Side-chain edits in a minibinder against a cupin domain

The target was a cupin domain-containing protein from the Terrabacteria group, or possibly one domain of it. Its binding site spanned several strands and their neighbouring loops, where aromatic and aliphatic side chains lay among polar and charged ones.

Target sequence: MMFKKIIIPKEELQFRQDGFDNKYLINEGSRAIGLFAISKNQEIPAQISAQDVCFFIIEGNIEVMLDDKNFNMKEGELLLIPKQTAYTVKMIEDTKFLTVRM

Starting design, a helical minibinder of 93 residues: SELSRSYVQVGILIHLAGGDDEEEFKAAMEQIKKILKKVSDERIYRFIARNLKKMAEDNKEAALKIVKAIKRFVKKDKEASKILSEAEKEIKQ

The two are predicted to dock like this:
Amino acid sequence: MMFKKIIIPKEELQFRQDGFDNKYLINEGSRAIGLFAISKNQEIPAQISAQDVCFFIIEGNIEVMLDDKNFNMKEGELLLIPKQTAYTVKMIEDTKFLTVRM
Amino acid sequence: SELSRSYVQVGILIHLAGGDDEEEFKAAMEQIKKILKKVSDERIYRFIARNLKKMAEDNKEAALKIVKAIKRFVKKDKEASKILSEAEKEIKQ
Repeated sequence: MMFKKIIIPKEELQFRQDGFDNKYLINEGSRAIGLFAISKNQEIPAQISAQDVCFFIIEGNIEVMLDDKNFNMKEGELLLIPKQTAYTVKMIEDTKFLTVRM
Repeated sequence: SELSRSYVQVGILIHLAGGDDEEEFKAAMEQIKKILKKVSDERIYRFIARNLKKMAEDNKEAALKIVKAIKRFVKKDKEASKILSEAEKEIKQ
């Protein structure tokens, strides 16, 4: 837990050779804030989350495909996905992003 | 590579399985099971162990639940079972 501490998210993890790393800032079951570093061309398979999900791009570029819309997201952009929404994510570049599940 | 893609998918599925929702847990475990049937490289179990130890830093109960479930999928694979049992023991400490 990193309370009462300034965090520079992009410095908290690095891209790994296996293409995936993450770090939990909060992981309390029903409340989660995570950082992810995922390599270019990797894909998060279709998911339907029981919770609302926030994606915030720290660096890089992703494509998020929802049922009826596609979004291209770059650094500094944030997307809110309501619970029970099917989505997929593709890394257009090596990407670091933050998620909030609530 | 297919192995690298499997790491990313399993890493995300472990993250999702760490929440409180039983349907998300079951769905994630089914997807992990399918991936593990296709991947025969034992390095994926070292990757799983790494991710579960990291999860355990903040959510030991979730990490233990997941490692126990995955061990059931691979109980006939002695090397996979050894890697996961060592991870489970370390998490319990």

All structures and all effects of sequence changes were inferred from computation, not measured. Each candidate was made from, and compared with, the best design so far, called the parent sequence.

1. The edit K54S shortened a helix 3 lysine that formed a salt bridge with target D21 and a hydrogen bond to the backbone of target N22. The prediction for K54S: probably a worse binder. Serine only grazed target N22, and was likely too short to replace either link.

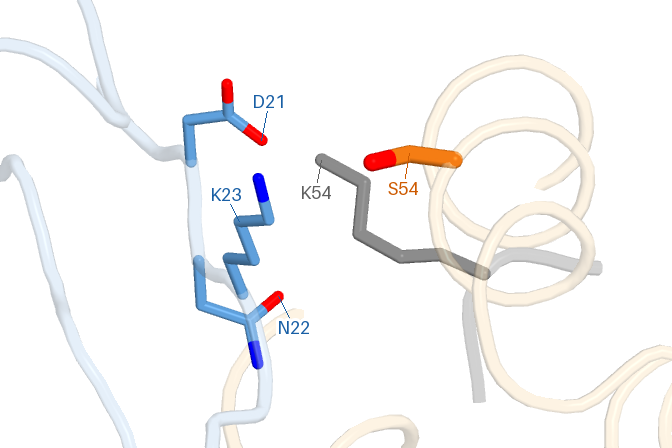
K54S near target D21, N22 and K23, with the old side chain gray, the new one orange and target residues blue. Throughout, dashed lines are the polar contacts of just the one model drawn; the description keeps to bonds found in a majority of the models.

2. This candidate paired H15S with R50K. Binder H15, on helix 1, lay against target Y24 and F36. Binder R50, on helix 3, formed salt bridges with target D18 and D21, bonded to the F20 backbone and touched the like-charged R16. With both edits in place, binding was expected to decrease. The serine hydrogen-bonded to target N22, but the lysine kept only the proximity to R16, and the binder shifted. Either edit could have contributed.

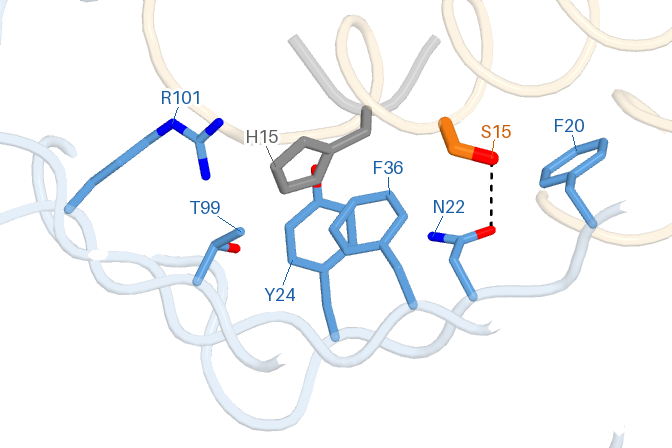
H15S with target N22, Y24 and F36.

3. R50L put a hydrophobic side chain where arginine had bridged target D18 and D21. The predicted consequence was greatly weakened binding. Leucine found no lasting partner, the binder moved, and binder S4 and Y7 lost their hold on target D18. The arginine had probably helped to seat helix 1 as well.

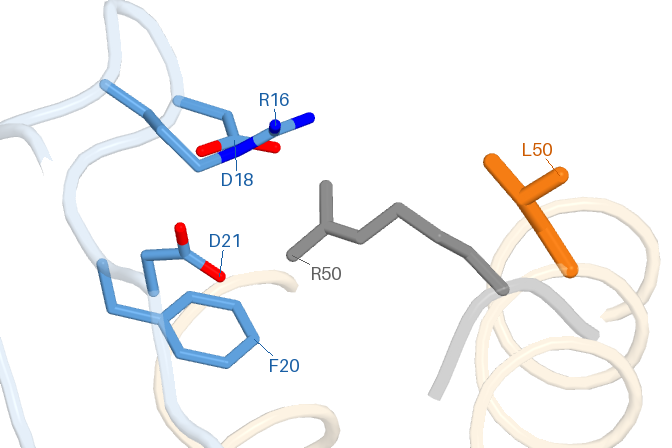
R50L with target R16, D18, F20 and D21.

4. S4A came with E24R. Binder S4, on helix 1, hydrogen-bonded to target Q42 and the D18 backbone, while binder E24, on helix 2, paired with target R101 and bonded to the A50 backbone. The computed verdict: probably a far worse binder. Alanine made only glancing contact, and arginine bonded to target Q51 but brought positive charge close to R101. Repulsion was a plausible cause, though inseparable from the loss of the serine's bonds.

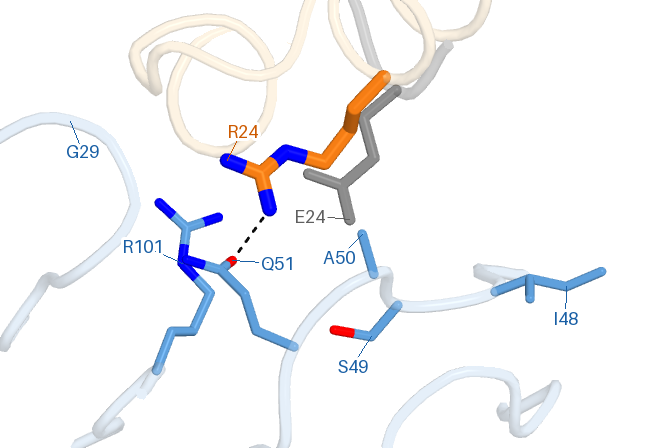
E24R with target A50, Q51 and R101.

5. R50I exchanged the arginine beside target D18 and D21 for a beta-branched residue. Once this variant was considered, binding was expected to fall far below that of the parent sequence. Isoleucine made no stable contact and the binder shifted, presumably because a hydrocarbon offered the two aspartates nothing.

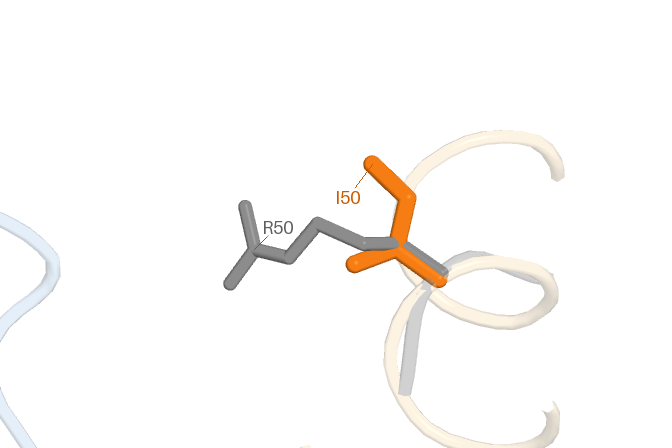
R50I, with the old binder laid onto the new pose and no target residue close enough to draw.

6. R50K, now alone, kept a positive charge at the position facing target D18 and D21. Its modelled consequence was weakened binding. Lysine merely brushed target D18, and the salt bridges disappeared. The penalty was smaller than with leucine or isoleucine, suggesting that charge helped but that arginine's reach and branched hydrogen-bonding group also mattered.

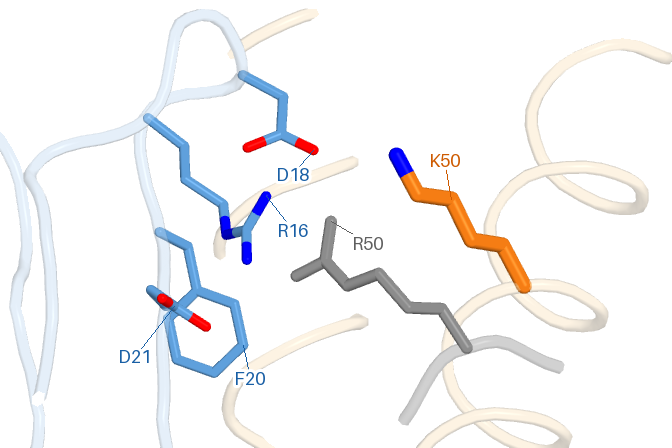
R50K with target R16, D18, F20 and D21.

7. F47H was combined with R50K, altering both the salt-bridging arginine and a helix 3 ring that rested on target D18 and F20. The prediction for the pair: probably a worse binder. Histidine had no steady partner, lysine sat near target R16, and the binder changed position. Since R50K alone was already unfavorable, histidine's share remained unclear.

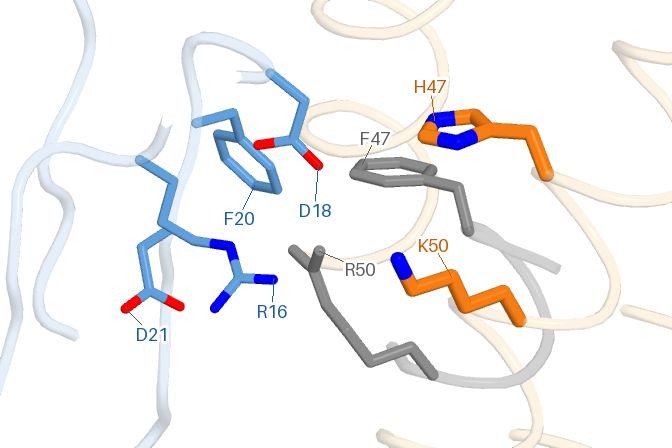
R50K and F47H with target R16, D18, F20 and D21.

8. D20S changed a binder loop residue that touched target G29 and hydrogen-bonded to the S30 backbone. Binding was expected to stay level with the parent sequence, which was retained. Serine reproduced both contacts, so the negative charge seemed dispensable.

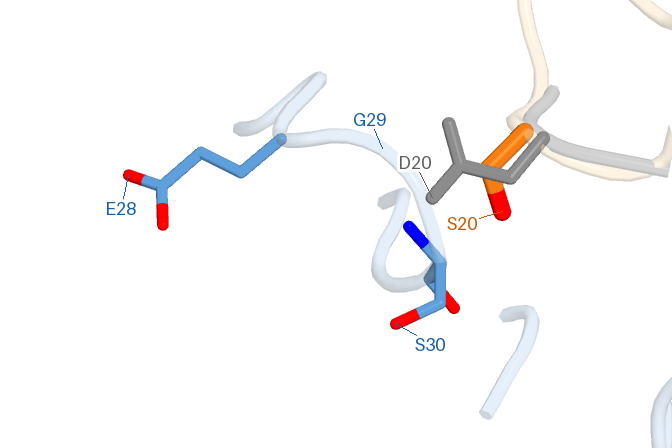
D20S with target E28, G29 and S30.

9. I12A trimmed a helix 1 side chain nestled among target F20, F36 and I44. The predicted consequence was preserved binding, and the edit was not kept. Alanine reached only target I44, while binder H15 gained a hydrogen bond to target N22. These contacts did not clearly explain why the lost packing cost so little.

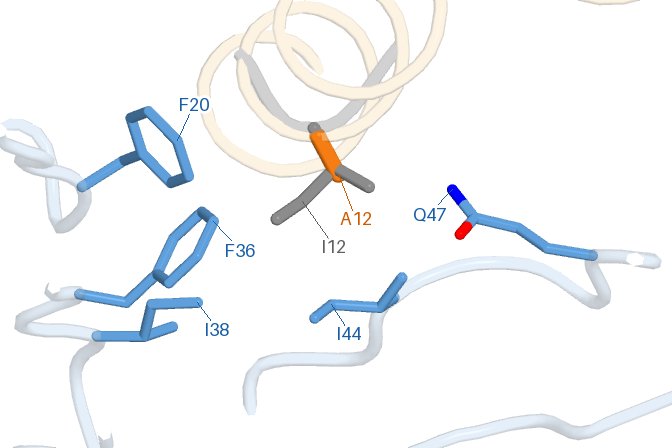
I12A with target F20, F36, I38 and I44.

10. H15Y enlarged the helix 1 ring that lay against target Y24 and F36. The prediction for H15Y: probably a better binder. Tyrosine kept both neighbours, reached target R101 and hydrogen-bonded to target T99. The longer aromatic likely filled the space more fully while finding a partner for its hydroxyl. H15Y entered the parent sequence.

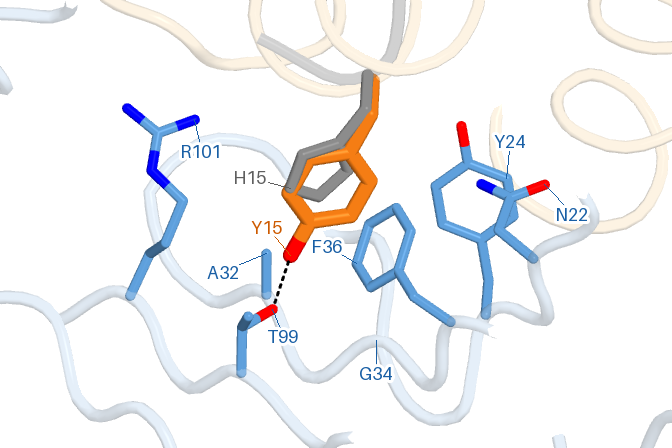
H15Y with target Y24, F36, T99 and R101.

11. A28Q and D58N came together. Binder A28, on helix 2, had no regular target contact, and binder D58, on helix 3, touched target M1. With this pair, binding was expected to increase. Glutamine only skimmed target Q47, whereas asparagine kept M1, lay against target Y24 and bonded to its backbone. Binder N51 gained a bond to target N22, although binder R50 lost its bridge to target D18. An amide can donate hydrogen bonds as a carboxylate cannot, which may have helped, but neither edit was tested alone. Both were carried forward.

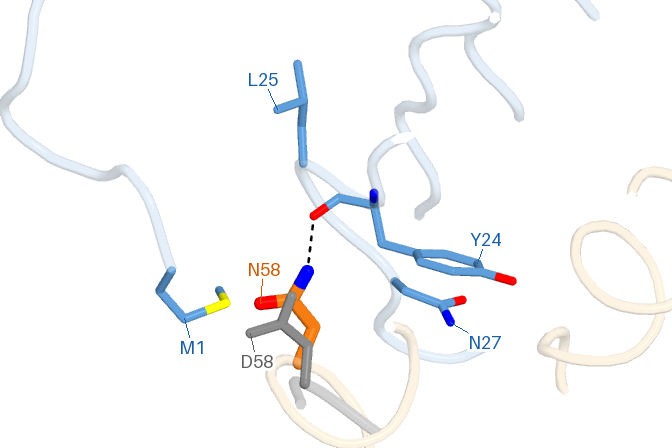
D58N with target M1, Y24, L25 and N27.

12. N59Q lengthened a binder loop residue that touched target N27 and hydrogen-bonded to its backbone. The computed consequence was sharply weakened binding. Glutamine kept the touch but lost the bond, and binder K54 lost a hydrogen bond to target N22. One extra methylene probably put the amide out of register.

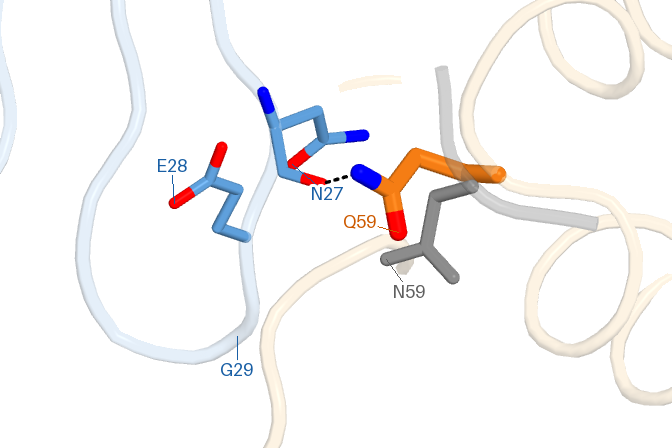
N59Q with target N27, E28 and G29.

13. S4T was paired with A27R. Binder S4 bonded to target D18 and Q42, while binder A27, on helix 2, had no consistent partner. The prediction: probably a neutral change, so neither was kept. Threonine lost the serine's bonds, and arginine gained one to the backbone of target I48. The two effects may have cancelled, or both may have been small.

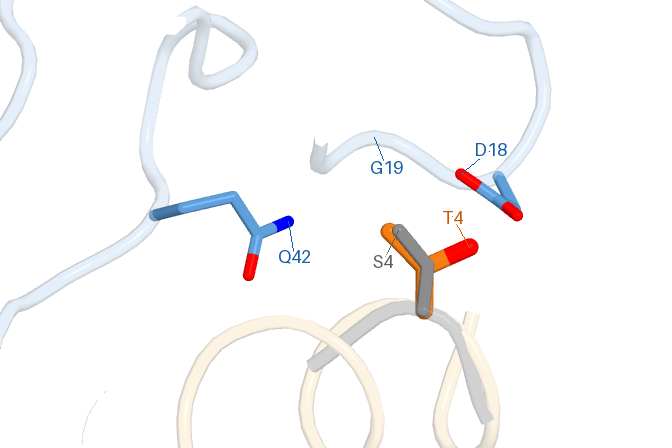
S4T with target D18, G19 and Q42.

14. D20N accompanied K54H. Binder D20 now rested on target G29 and S30, and binder K54 engaged target D21, N22 and Y24. Binding of this variant was expected to decrease relative to the parent sequence. Asparagine retained only target G29, and histidine held target Y24 and the N22 backbone but lost the D21 salt bridge. That loss echoed K54S and was a likely cause, though D20N could also have contributed.

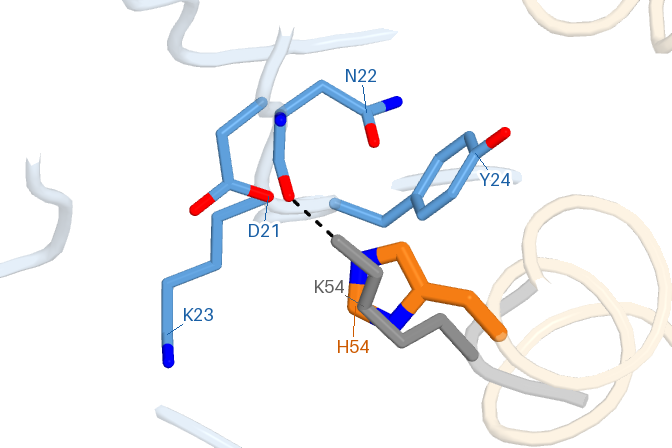
K54H with target D21, N22, K23 and Y24.

15. S4T was combined with M55Q, changing the serine bonded to target D18 and Q42 and a helix 3 methionine lying on target Y24. The predicted consequence was preserved binding, and the parent sequence stood. Threonine again made only faint contact, while glutamine stayed on target Y24 and added a hydrogen bond to it. Packing lost by binder I12 and Y15 may have offset that bond.

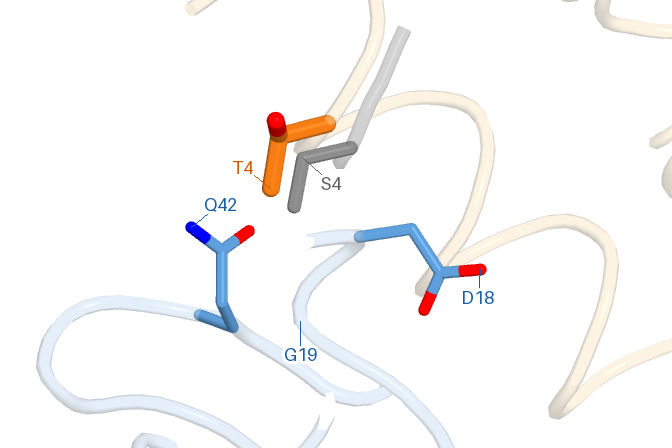
S4T beside target D18, G19 and Q42.

16. A27R and M55Q together replaced the unengaged alanine and the methionine on target Y24. The computed verdict: probably a neutral change, and neither edit was adopted. Hydrogen bonds formed to target Y24 and the I48 backbone, but helix 1 lost contacts with target A32, F36 and I38. Polar gains had apparently been traded against packing.

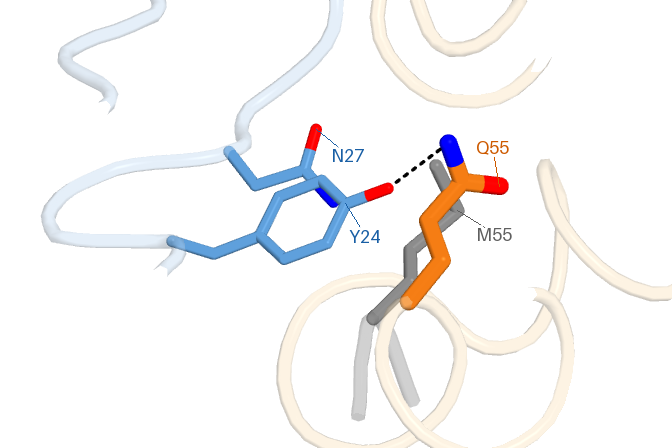
M55Q with target Y24 and N27.

The best design overall was candidate 11, carrying H15Y, A28Q and D58N. It was predicted to bind far better than the starting design, and its interface was modelled with confidence.

Final sequence: SELSRSYVQVGILIYLAGGDDEEEFKAQMEQIKKILKKVSDERIYRFIARNLKKMAENNKEAALKIVKAIKRFVKKDKEASKILSEAEKEIKQ

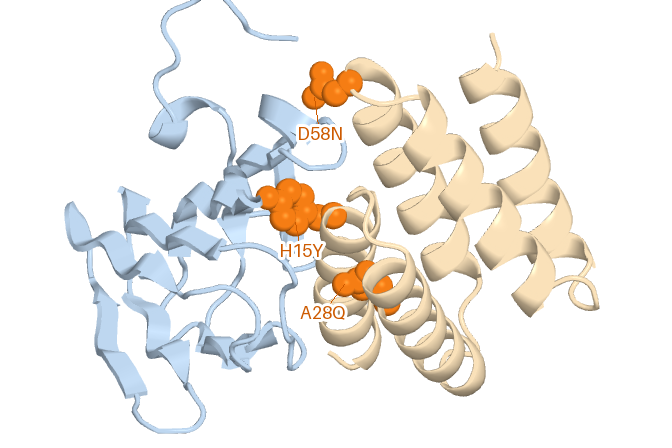
The final complex, with the target pale blue, the binder pale orange and the side chains changed from the start as orange spheres.

For this target, the predictions favored a helix laid across the hydrophobic patch of target F20, F36, I38 and I44, with tyrosine at binder position 15 reaching from target Y24 to T99 and R101. Along helix 3 and the following loop, they favored lysine at 54 facing target D21, asparagine at 59 on the backbone of target N27, and asparagine at 58, tested only together with glutamine at 28. Arginine was preferred at binder position 50 in the starting design, although its salt bridges were absent from the final model. Glutamate at binder position 24 appeared to suit target R101.

The predictions disfavored aliphatic residues or lysine at binder position 50, a longer amide at 59, loss of charge at 54 and, probably, positive charge at 24. They tolerated alanine at 12, serine at 20 and, in pairs, threonine at 4, arginine at 27 and glutamine at 55, so an added hydrogen bond did not always mean stronger predicted binding.